Notes on an antibody Fv against AlpA

A loop proline, ringed by side chains from the antibody's VH domain, marks the binding site on prophage CP4-57 regulatory protein (AlpA) from Caballeronia arationis. Every structure and every effect on binding described here comes from computation, not from experiment.

Target: MSEQIEAKRGPGRPRNIQEPDLPAEAVKPLRVININGIASKIGRSRTTARRLANSDPDFPTSFKLVGNEAWLEEDFDAYLRMKARRAQEAKRAKREGADDAA

Starting Fv: VH: EVKLDETGGGLVQPGRPMKLSCVASGFFFNFHIMNWVRQSPEKGLEWVAQIQTKSMGGETYYSDSVKGRFTISRDDSKSSVYLQMNNLRAEDMGIYYCTSQTNSMFYWGQGTLVTVSA VL: DVVMTQTPLSLPVSLGDQASISCRSSQSLLLNDGINYLHWYLQKPGQSPKLLIYKADERASGVPDRFSGSGSGTDFTLKISRVEAEDLGVYFCSQDYQLPITFGGGTKLEIK

Co-folded model of the target and the binder:
Amino acid sequence: MSEQIEAKRGPGRPRNIQEPDLPAEAVKPLRVININGIASKIGRSRTTARRLANSDPDFPTSFKLVGNEAWLEEDFDAYLRMKARRAQEAKRAKREGADDAA
Amino acid sequence: EVKLDETGGGLVQPGRPMKLSCVASGFFFNFHIMNWVRQSPEKGLEWVAQIQTKSMGGETYYSDSVKGRFTISRDDSKSSVYLQMNNLRAEDMGIYYCTSQTNSMFYWGQGTLVTVSA
Amino acid sequence: DVVMTQTPLSLPVSLGDQASISCRSSQSLLLNDGINYLHWYLQKPGQSPKLLIYKADERASGVPDRFSGSGSGTDFTLKISRVEAEDLGVYFCSQDYQLPITFGGGTKLEIK
Repeated sequence: MSEQIEAKRGPGRPRNIQEPDLPAEAVKPLRVININGIASKIGRSRTTARRLANSDPDFPTSFKLVGNEAWLEEDFDAYLRMKARRAQEAKRAKREGADDAA
Repeated sequence: EVKLDETGGGLVQPGRPMKLSCVASGFFFNFHIMNWVRQSPEKGLEWVAQIQTKSMGGETYYSDSVKGRFTISRDDSKSSVYLQMNNLRAEDMGIYYCTSQTNSMFYWGQGTLVTVSA
Repeated sequence: DVVMTQTPLSLPVSLGDQASISCRSSQSLLLNDGINYLHWYLQKPGQSPKLLIYKADERASGVPDRFSGSGSGTDFTLKISRVEAEDLGVYFCSQDYQLPITFGGGTKLEIK
């Protein structure tokens, strides 16, 4: 459980700044991930993660956040699920093609 | 293989509208920021419009030269991006490219020619 | 807007020569994470631009190693160590550090 220690902030930023009249659960916080976080999630080096981001046309686009390159974590997670699904489909197609040939 | 295929260009009179289309294949379109970039002998390469991914809110952006006249849109179910061009001017003449923008990959289509002539 | 200035505008070379093209931006393209948002394209006659170098110094897939990029901040260079006939065309630098995306005016690489 990551309890982010809520730093005491001055009274100049009210906690309740949200879109008017929206339920709290309808305004979900977005999570961002940087290249080090991507490397960590796939269990590989930063260099390998960068190579993946730069070579795969299906890899989600980045954006600039507070002077650094970032991705939406939900996009990266969807990318991982898509790659896993495509790998399983390729495995099945290869096995089924061999069965048909035989 | 990544492909971007622009259509809809041609000859148009000043003041008239035209709509360009671009169909993408070979990559997951939903994860790509899409742009239109045009090329003319007088101004070279000139960015025209951008549309963000829907996951980032689908925001649209325009160069000052086209703002208020052009509208970019996307249809992720068709892997397509569009450029509605209203009130065309001679300055809008050129080859229009659809581009896909990611971290390191900037794919370009072959372009569609827009000629604005009385 | 970020102004991108390329020099030279025309670069006549003999095959086998080294070529060097400069691109200068009106503001820094270097982000705090060490990435320069500067890219190089080659447009051959009758074709659309194709990416050669991204983020200042990374070769795009399939680009020969005779192409190299260098520089940081506001000053960038593209070098071709031994020009071949297939390298002829117009080279553009571009920035996507901020909108509007802007391009250099191009450098035409041509045979003497």

Numbering is sequential along each chain. Antibody residues carry a VH or VL prefix, and all others belong to the target.

That proline, Pro57, initially meets VH Val2, VH Phe27, VH Met105 and VH Tyr107. Nearby, VH Phe31 lies among Phe59, Pro60, Asp75 and Tyr79, and VH Asn103 hydrogen-bonds to Ala53, Ser62 and Trp71. VL covers much of the stretch from Lys64 to Glu69. Each mutant is built on and compared with the incumbent, the best design so far.

Mutant 1. The variant with VH T102N and VL D33E is predicted to perform far better against the target than the starting design. In CDR-H3, VH Thr102 only rests against Thr61. Asparagine keeps that contact and adds hydrogen bonds to the backbone of Asp56 and Phe59, a natural role for an amide beside a loop. In CDR-L1, the longer VL Glu33 gives up a bond to the Glu69 backbone, moves away from that residue's like charge, and just grazes Arg50 and Asn68. Either change could account for the gain, and both are carried forward.

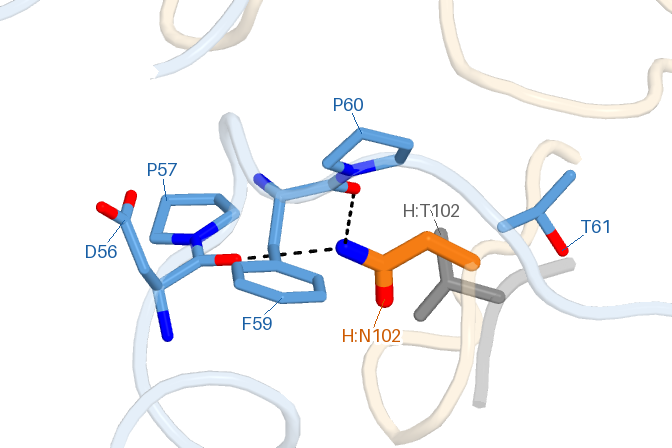
VH T102N beside target Asp56, Phe59 and Thr61, with the old side chain in gray, the new one in orange and target residues in blue. Dashes in these pictures mark polar contacts in a single prediction; some don't hold up in repeat predictions, and the text doesn't count them.

Mutant 2. In terms of predicted binding, VH Q101I with VH N103L is a large step backward. VH Gln101 has only a glancing contact with Thr61 to lose, whereas VH Asn103 hydrogen-bonds to Ala53, Pro60, Ser62 and Trp71. Leucine, similar in size but nonpolar, instead leans on Ser62, Phe63 and Glu69. The pose shifts, and VH Asn102 loses its bonds to Asp56 and Phe59. The broken polar network is the likely cost.

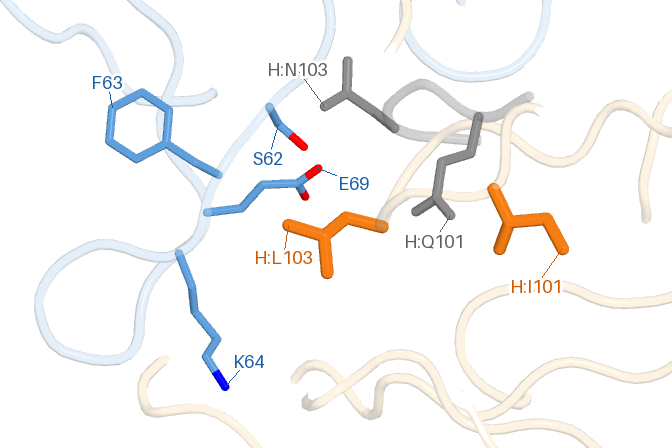
VH N103L and VH Q101I with target Ser62, Phe63 and Glu69, the old binder laid onto the new pose.

Mutant 3. VH F27K with VH S55I greatly weakens modelled binding. In the incumbent, VH Phe27 of CDR-H1 lies against Pro57, and VH Ser55 of CDR-H2 hydrogen-bonds to Asp75. The mutant yields no reliable pose, so its contacts are unknown. Chemically, lysine offers the proline no flat ring, and isoleucine offers the carboxylate no donor.

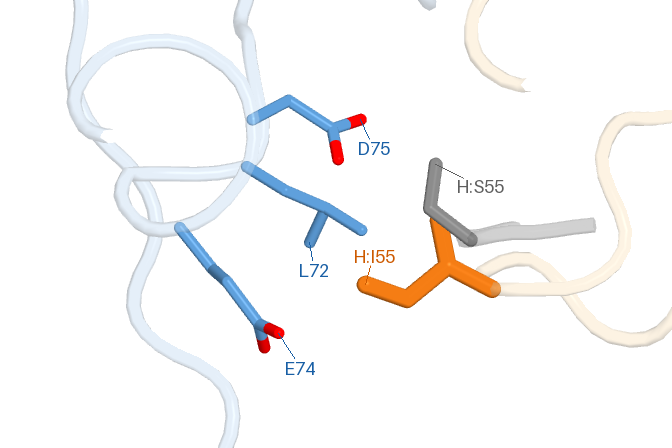
VH S55I near target Leu72, Glu74 and Asp75.

Mutant 4. The variant with VH F31K and VH N103I is computed to perform far worse than the incumbent. One change puts a charge where a ring sits among Phe59, Pro60 and Tyr79, and the other removes the amide that bonds to Ser62 and its neighbors. The Fv cannot be placed with confidence, and the two effects cannot be separated.

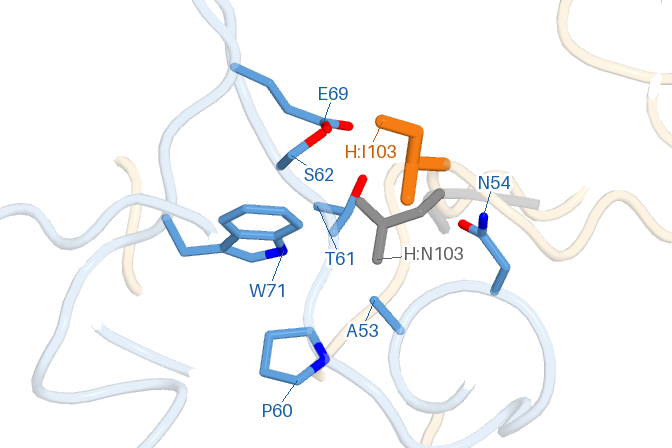
VH N103I with target Ala53, Pro60, Ser62 and Trp71, the variant laid onto the earlier design's pose.

Mutant 5. For predicted binding, the combination of VH G26N, VH M56V and VH N103I is a major setback. VH Gly26 only skims Pro57, while VH Met56 in CDR-H2 reaches Phe63 and Leu72, which may be too far for valine. No trustworthy pose emerges to check this. Loss of the VH Asn103 amide, shared with mutants 2 and 4, is a plausible common cause.

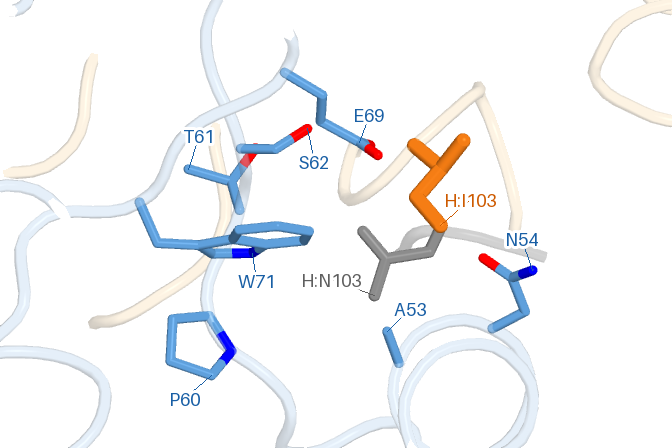
VH N103I among target Ala53, Thr61, Ser62 and Trp71.

Mutant 6. VH F31S with VH Y107K is expected to weaken binding. VH Ser31 keeps the main-chain bond with Thr61, still touches Pro60 and finds the Asp58 backbone, but the ring's contacts with Phe59, Asp75 and Tyr79 are gone. At the end of CDR-H3, lysine fails to hold the tyrosine's place against Pro57. The new hydrogen bond apparently does not repay the lost aromatic surface.

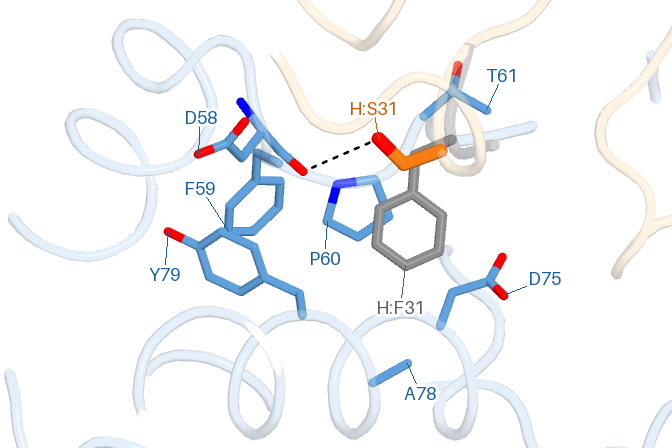
VH F31S with target Asp58, Phe59, Pro60 and Tyr79.

Mutant 7. The variant carrying VH S55L and VH N103L performs far worse than the incumbent in the model. Both changes replace a hydrogen-bonding side chain with hydrocarbon, one facing Asp75 and the other the backbone around Ser62. There is no dependable pose to inspect, but covering those polar groups without a partner would probably be costly.

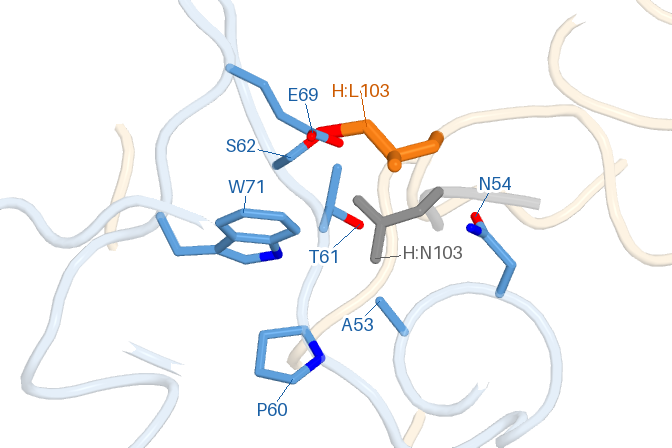
VH N103L beside target Pro60, Ser62 and Trp71.

Mutant 8. In terms of computed binding, VL Y37F is a step backward. This CDR-L1 ring lies against Lys64 with or without its hydroxyl, so the contacts do not explain the result. Because the change comes alone, it does show a modelled preference for tyrosine here.

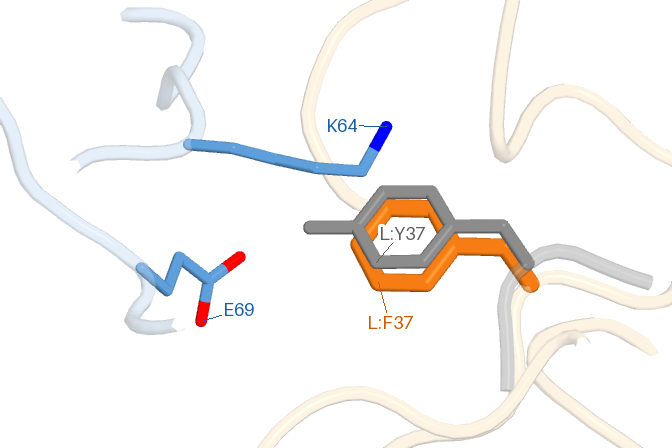
VL Y37F next to target Lys64 and Glu69.

Mutant 9. VL E33D, a return to the starting residue, weakens predicted binding. The shorter acid sits against Asn68 and bonds to the backbone of Gly67 and Glu69, where glutamate makes only light contact with the target. However, the pose shifts and VL Asn32 loses a bond to the Gly67 backbone. Glutamate thus appears to contribute to the gain in mutant 1, perhaps by letting its loop sit better, and it stays.

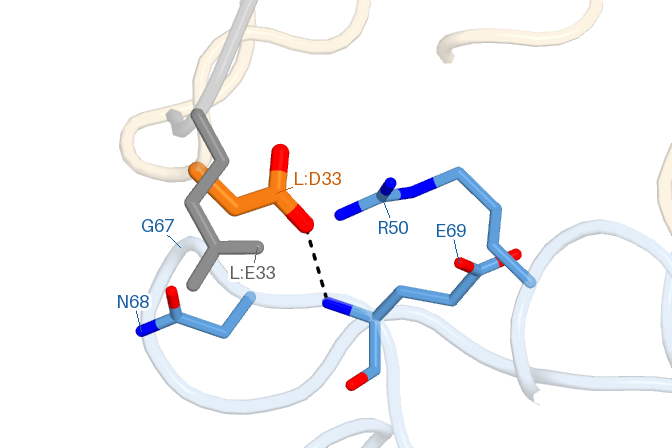
VL E33D with target Arg50, Gly67, Asn68 and Glu69.

Mutant 10. The variant with VH M105S, VL L31I and VL Y54F is predicted to perform better than the incumbent. In CDR-H3, VH Ser105 still meets Pro57 but no longer reaches target Ser55. In CDR-L1, VL Ile31 keeps Lys64 and Asn68 and trades Gly67 for Glu69, while framework VL Phe54 stays against Asn54. Elsewhere, VH Asn103 exchanges its bonds to Ala53 and Pro60 for a bond to Glu69, and VH Asn102 closes on Pro57 as VH Phe27 leaves it. No single cause stands out. All three changes join the incumbent.

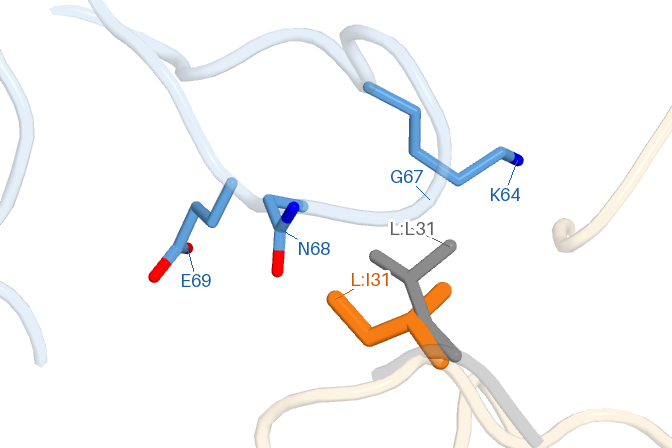
VL L31I among target Lys64, Gly67, Asn68 and Glu69.

Mutant 11. For modelled binding, VH S55G, VH M56S and VL I35E together are a large step backward. The smaller CDR-H2 residues lose the Asp75 hydrogen bond and nearly all contact with Phe63 and Leu72. VL Glu35, replacing a scarcely engaged isoleucine in CDR-L1, forms a salt bridge with Arg50 and a hydrogen bond to Asn54, but also approaches the like charge of Glu69. The CDR-H2 losses, that repulsion or both seem to outweigh the new bonds.

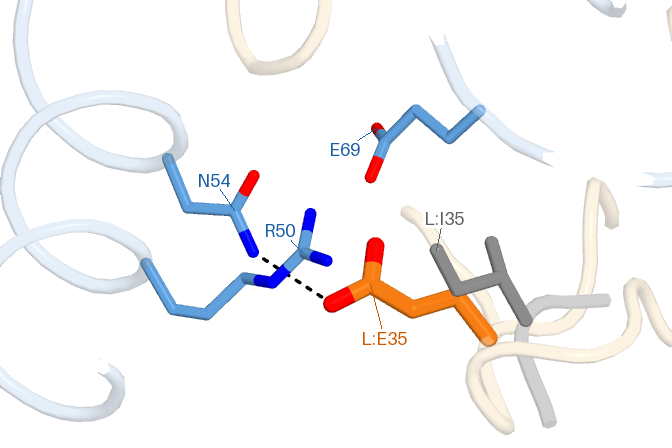
VL I35E with target Arg50, Asn54 and Glu69.

Mutant 12. The set of VH S104L, VL F54L and VL E58P sharply weakens predicted binding. All three positions surround Asn54. In CDR-H3, VH Leu104 still touches it but lacks the serine's bond to its backbone, and neither VL Leu54 nor VL Pro58 in CDR-L2 keeps a lasting target contact. VH Asn102 and VH Ser105 also stop resting on Pro57, possibly because the bulkier leucine displaces their loop.

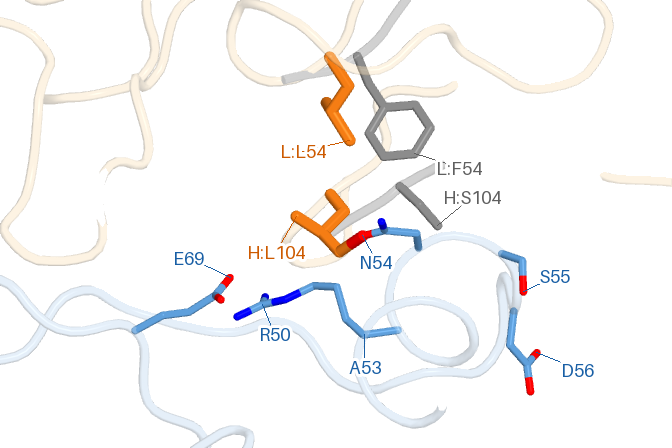
VH S104L and VL F54L around target Ala53, Asn54 and Ser55.

Mutant 13. The VH S104G variant is computed to perform better than the incumbent. Glycine gives up the serine's bond to the Asn54 backbone and only brushes Ala53 and Asn54. Its neighbor VH Asn103, however, leaves Glu69 to settle against Ala53 and bond to that backbone again, and VH Phe27 returns to Pro57. Room or backbone freedom seems to matter more here than a direct hydrogen bond. The glycine is carried forward.

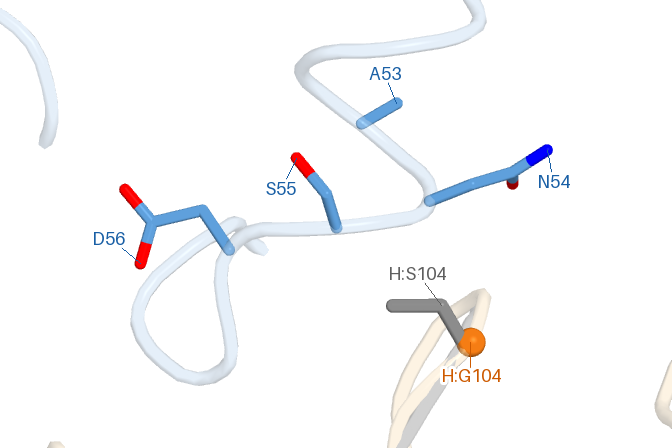
VH S104G beside target Ala53, Asn54, Ser55 and Asp56.

Mutant 14. In terms of predicted binding, VL I35T with VL Y97M is neither a gain nor a loss. VL Ile35 is only marginally in touch with Arg50 and Glu69, so little is forfeited when threonine falls short of them. In CDR-L3, VL Met97 keeps the main-chain bond to Lys64 and adds some packing there. The incumbent stands.

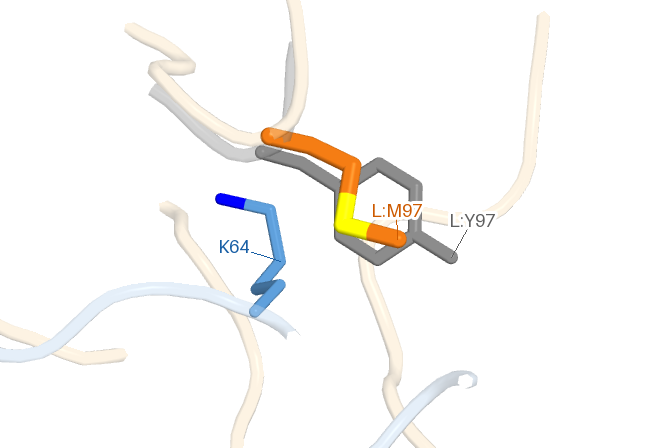
VL Y97M next to target Lys64.

Mutant 15. VL Y97Q leaves modelled binding about unchanged. Glutamine retains the main-chain bond to Lys64 and adds packing and a side-chain bond to it, while VL Asn32 loses a bond to the Gly67 backbone. The position probably tolerates such different residues because its lasting contact runs through the backbone. VL Tyr97 stays.

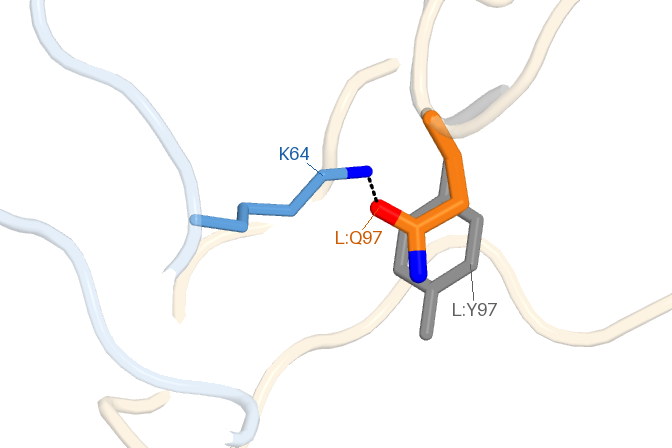
VL Y97Q next to target Lys64.

Mutant 16. The variant with VH F28Y and VH S55Y is expected to perform worse than the incumbent. In CDR-H1, VH Tyr28 reproduces the phenylalanine's contacts with Asp58 and Met82. VH Tyr55 presses on Asp75 without the serine's hydrogen bond. The pose shifts, breaking the bonds from VH Phe31 to Thr61 and from VH Asn102 to Asp56 and Pro57. Bulk in CDR-H2 is the likelier cause, though it is not tested alone.

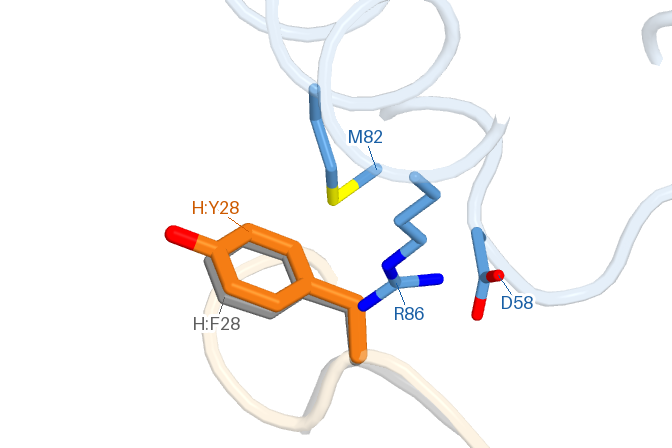
VH F28Y with target Asp58, Met82 and Arg86.

Mutant 17. For computed binding, VH G104T with VL E33N is a large step backward. VH Thr104 restores the bond to the Asn54 backbone, but the pose moves and VH Asn103 loses hold of Ala53, much the reverse of mutant 13. VL Asn33 removes a like charge near Glu69, yet also drops the backbone bond to it and the close contact with Asn68 that glutamate makes in this incumbent. Both changes may contribute.

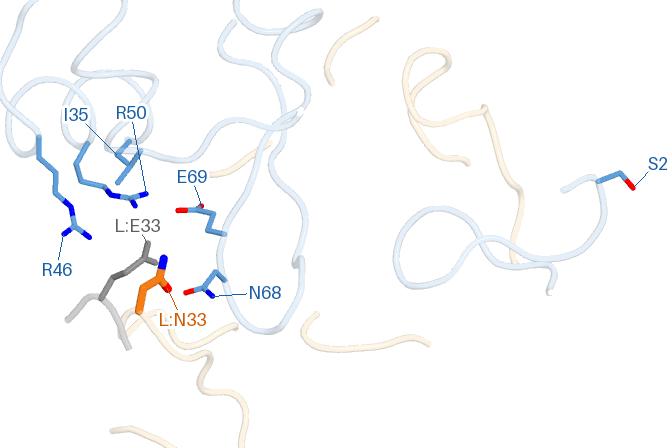
VL E33N near target Arg50, Asn68 and Glu69.

Mutant 18. VH F31N with VH S55N weakens predicted binding. VH Asn55 still hydrogen-bonds to Asp75. VH Asn31 touches Phe59 and Pro60 and bonds to the Asp58 backbone, but loses Asp75, Tyr79 and the main-chain pairing with Thr61. VH Asn102 also lets go of Asp56. As in mutant 6, a small polar residue seems a poor substitute for the ring.

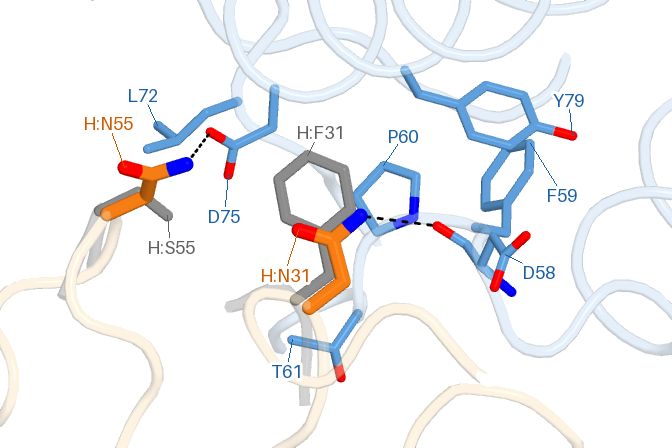
VH F31N and VH S55N with target Phe59, Pro60, Asp75 and Tyr79.

The best design overall is mutant 13, with a confidently modelled interface and far better predicted binding than the start. It carries VH T102N, VH S104G, VH M105S, VL L31I, VL D33E and VL Y54F.

Final Fv: VH: EVKLDETGGGLVQPGRPMKLSCVASGFFFNFHIMNWVRQSPEKGLEWVAQIQTKSMGGETYYSDSVKGRFTISRDDSKSSVYLQMNNLRAEDMGIYYCTSQNNGSFYWGQGTLVTVSA VL: DVVMTQTPLSLPVSLGDQASISCRSSQSLLINEGINYLHWYLQKPGQSPKLLIFKADERASGVPDRFSGSGSGTDFTLKISRVEAEDLGVYFCSQDYQLPITFGGGTKLEIK

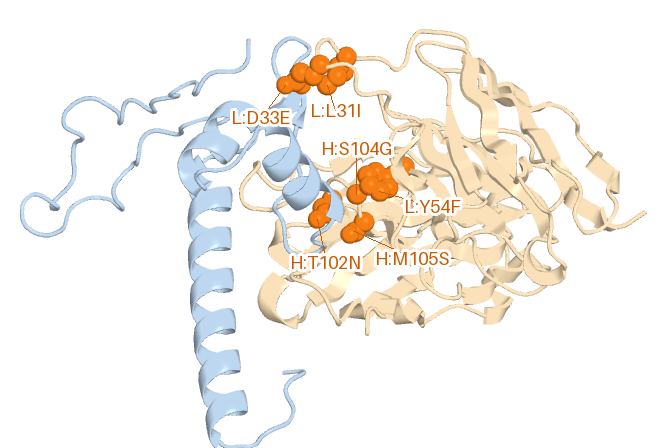
The whole final complex, with the target in pale blue, the binder in pale orange and side chains that differ from the start as orange spheres.

The predictions favor a binder that meets the target's backbone from Ala53 to Ser62 with amides, at VH Asn102 and VH Asn103, followed by VH Gly104, which seems to let the loop settle. Every mutant with leucine or isoleucine in place of VH Asn103 fares far worse, although each carries other changes too.

Around this polar center, the favored designs keep nonpolar surface: VH Phe31 against Phe59, Pro60 and Tyr79, VH Phe27 and VH Tyr107 against Pro57, and VH Met56 against Phe63 and Leu72. A small donor, VH Ser55, serves Asp75. These preferences also rest on combined changes. Single changes support VL Tyr37 over phenylalanine beside Lys64 and VL Glu33 over aspartate beside Asn68, while VL Tyr97 is open to substitution.

The predictions argue against replacing the central amide with hydrocarbon, trading interface rings for small polar or charged residues, and adding bulk at VH Gly104. A new hydrogen bond or salt bridge is not enough to improve predicted binding, and is best judged by what the neighboring residues gain or lose.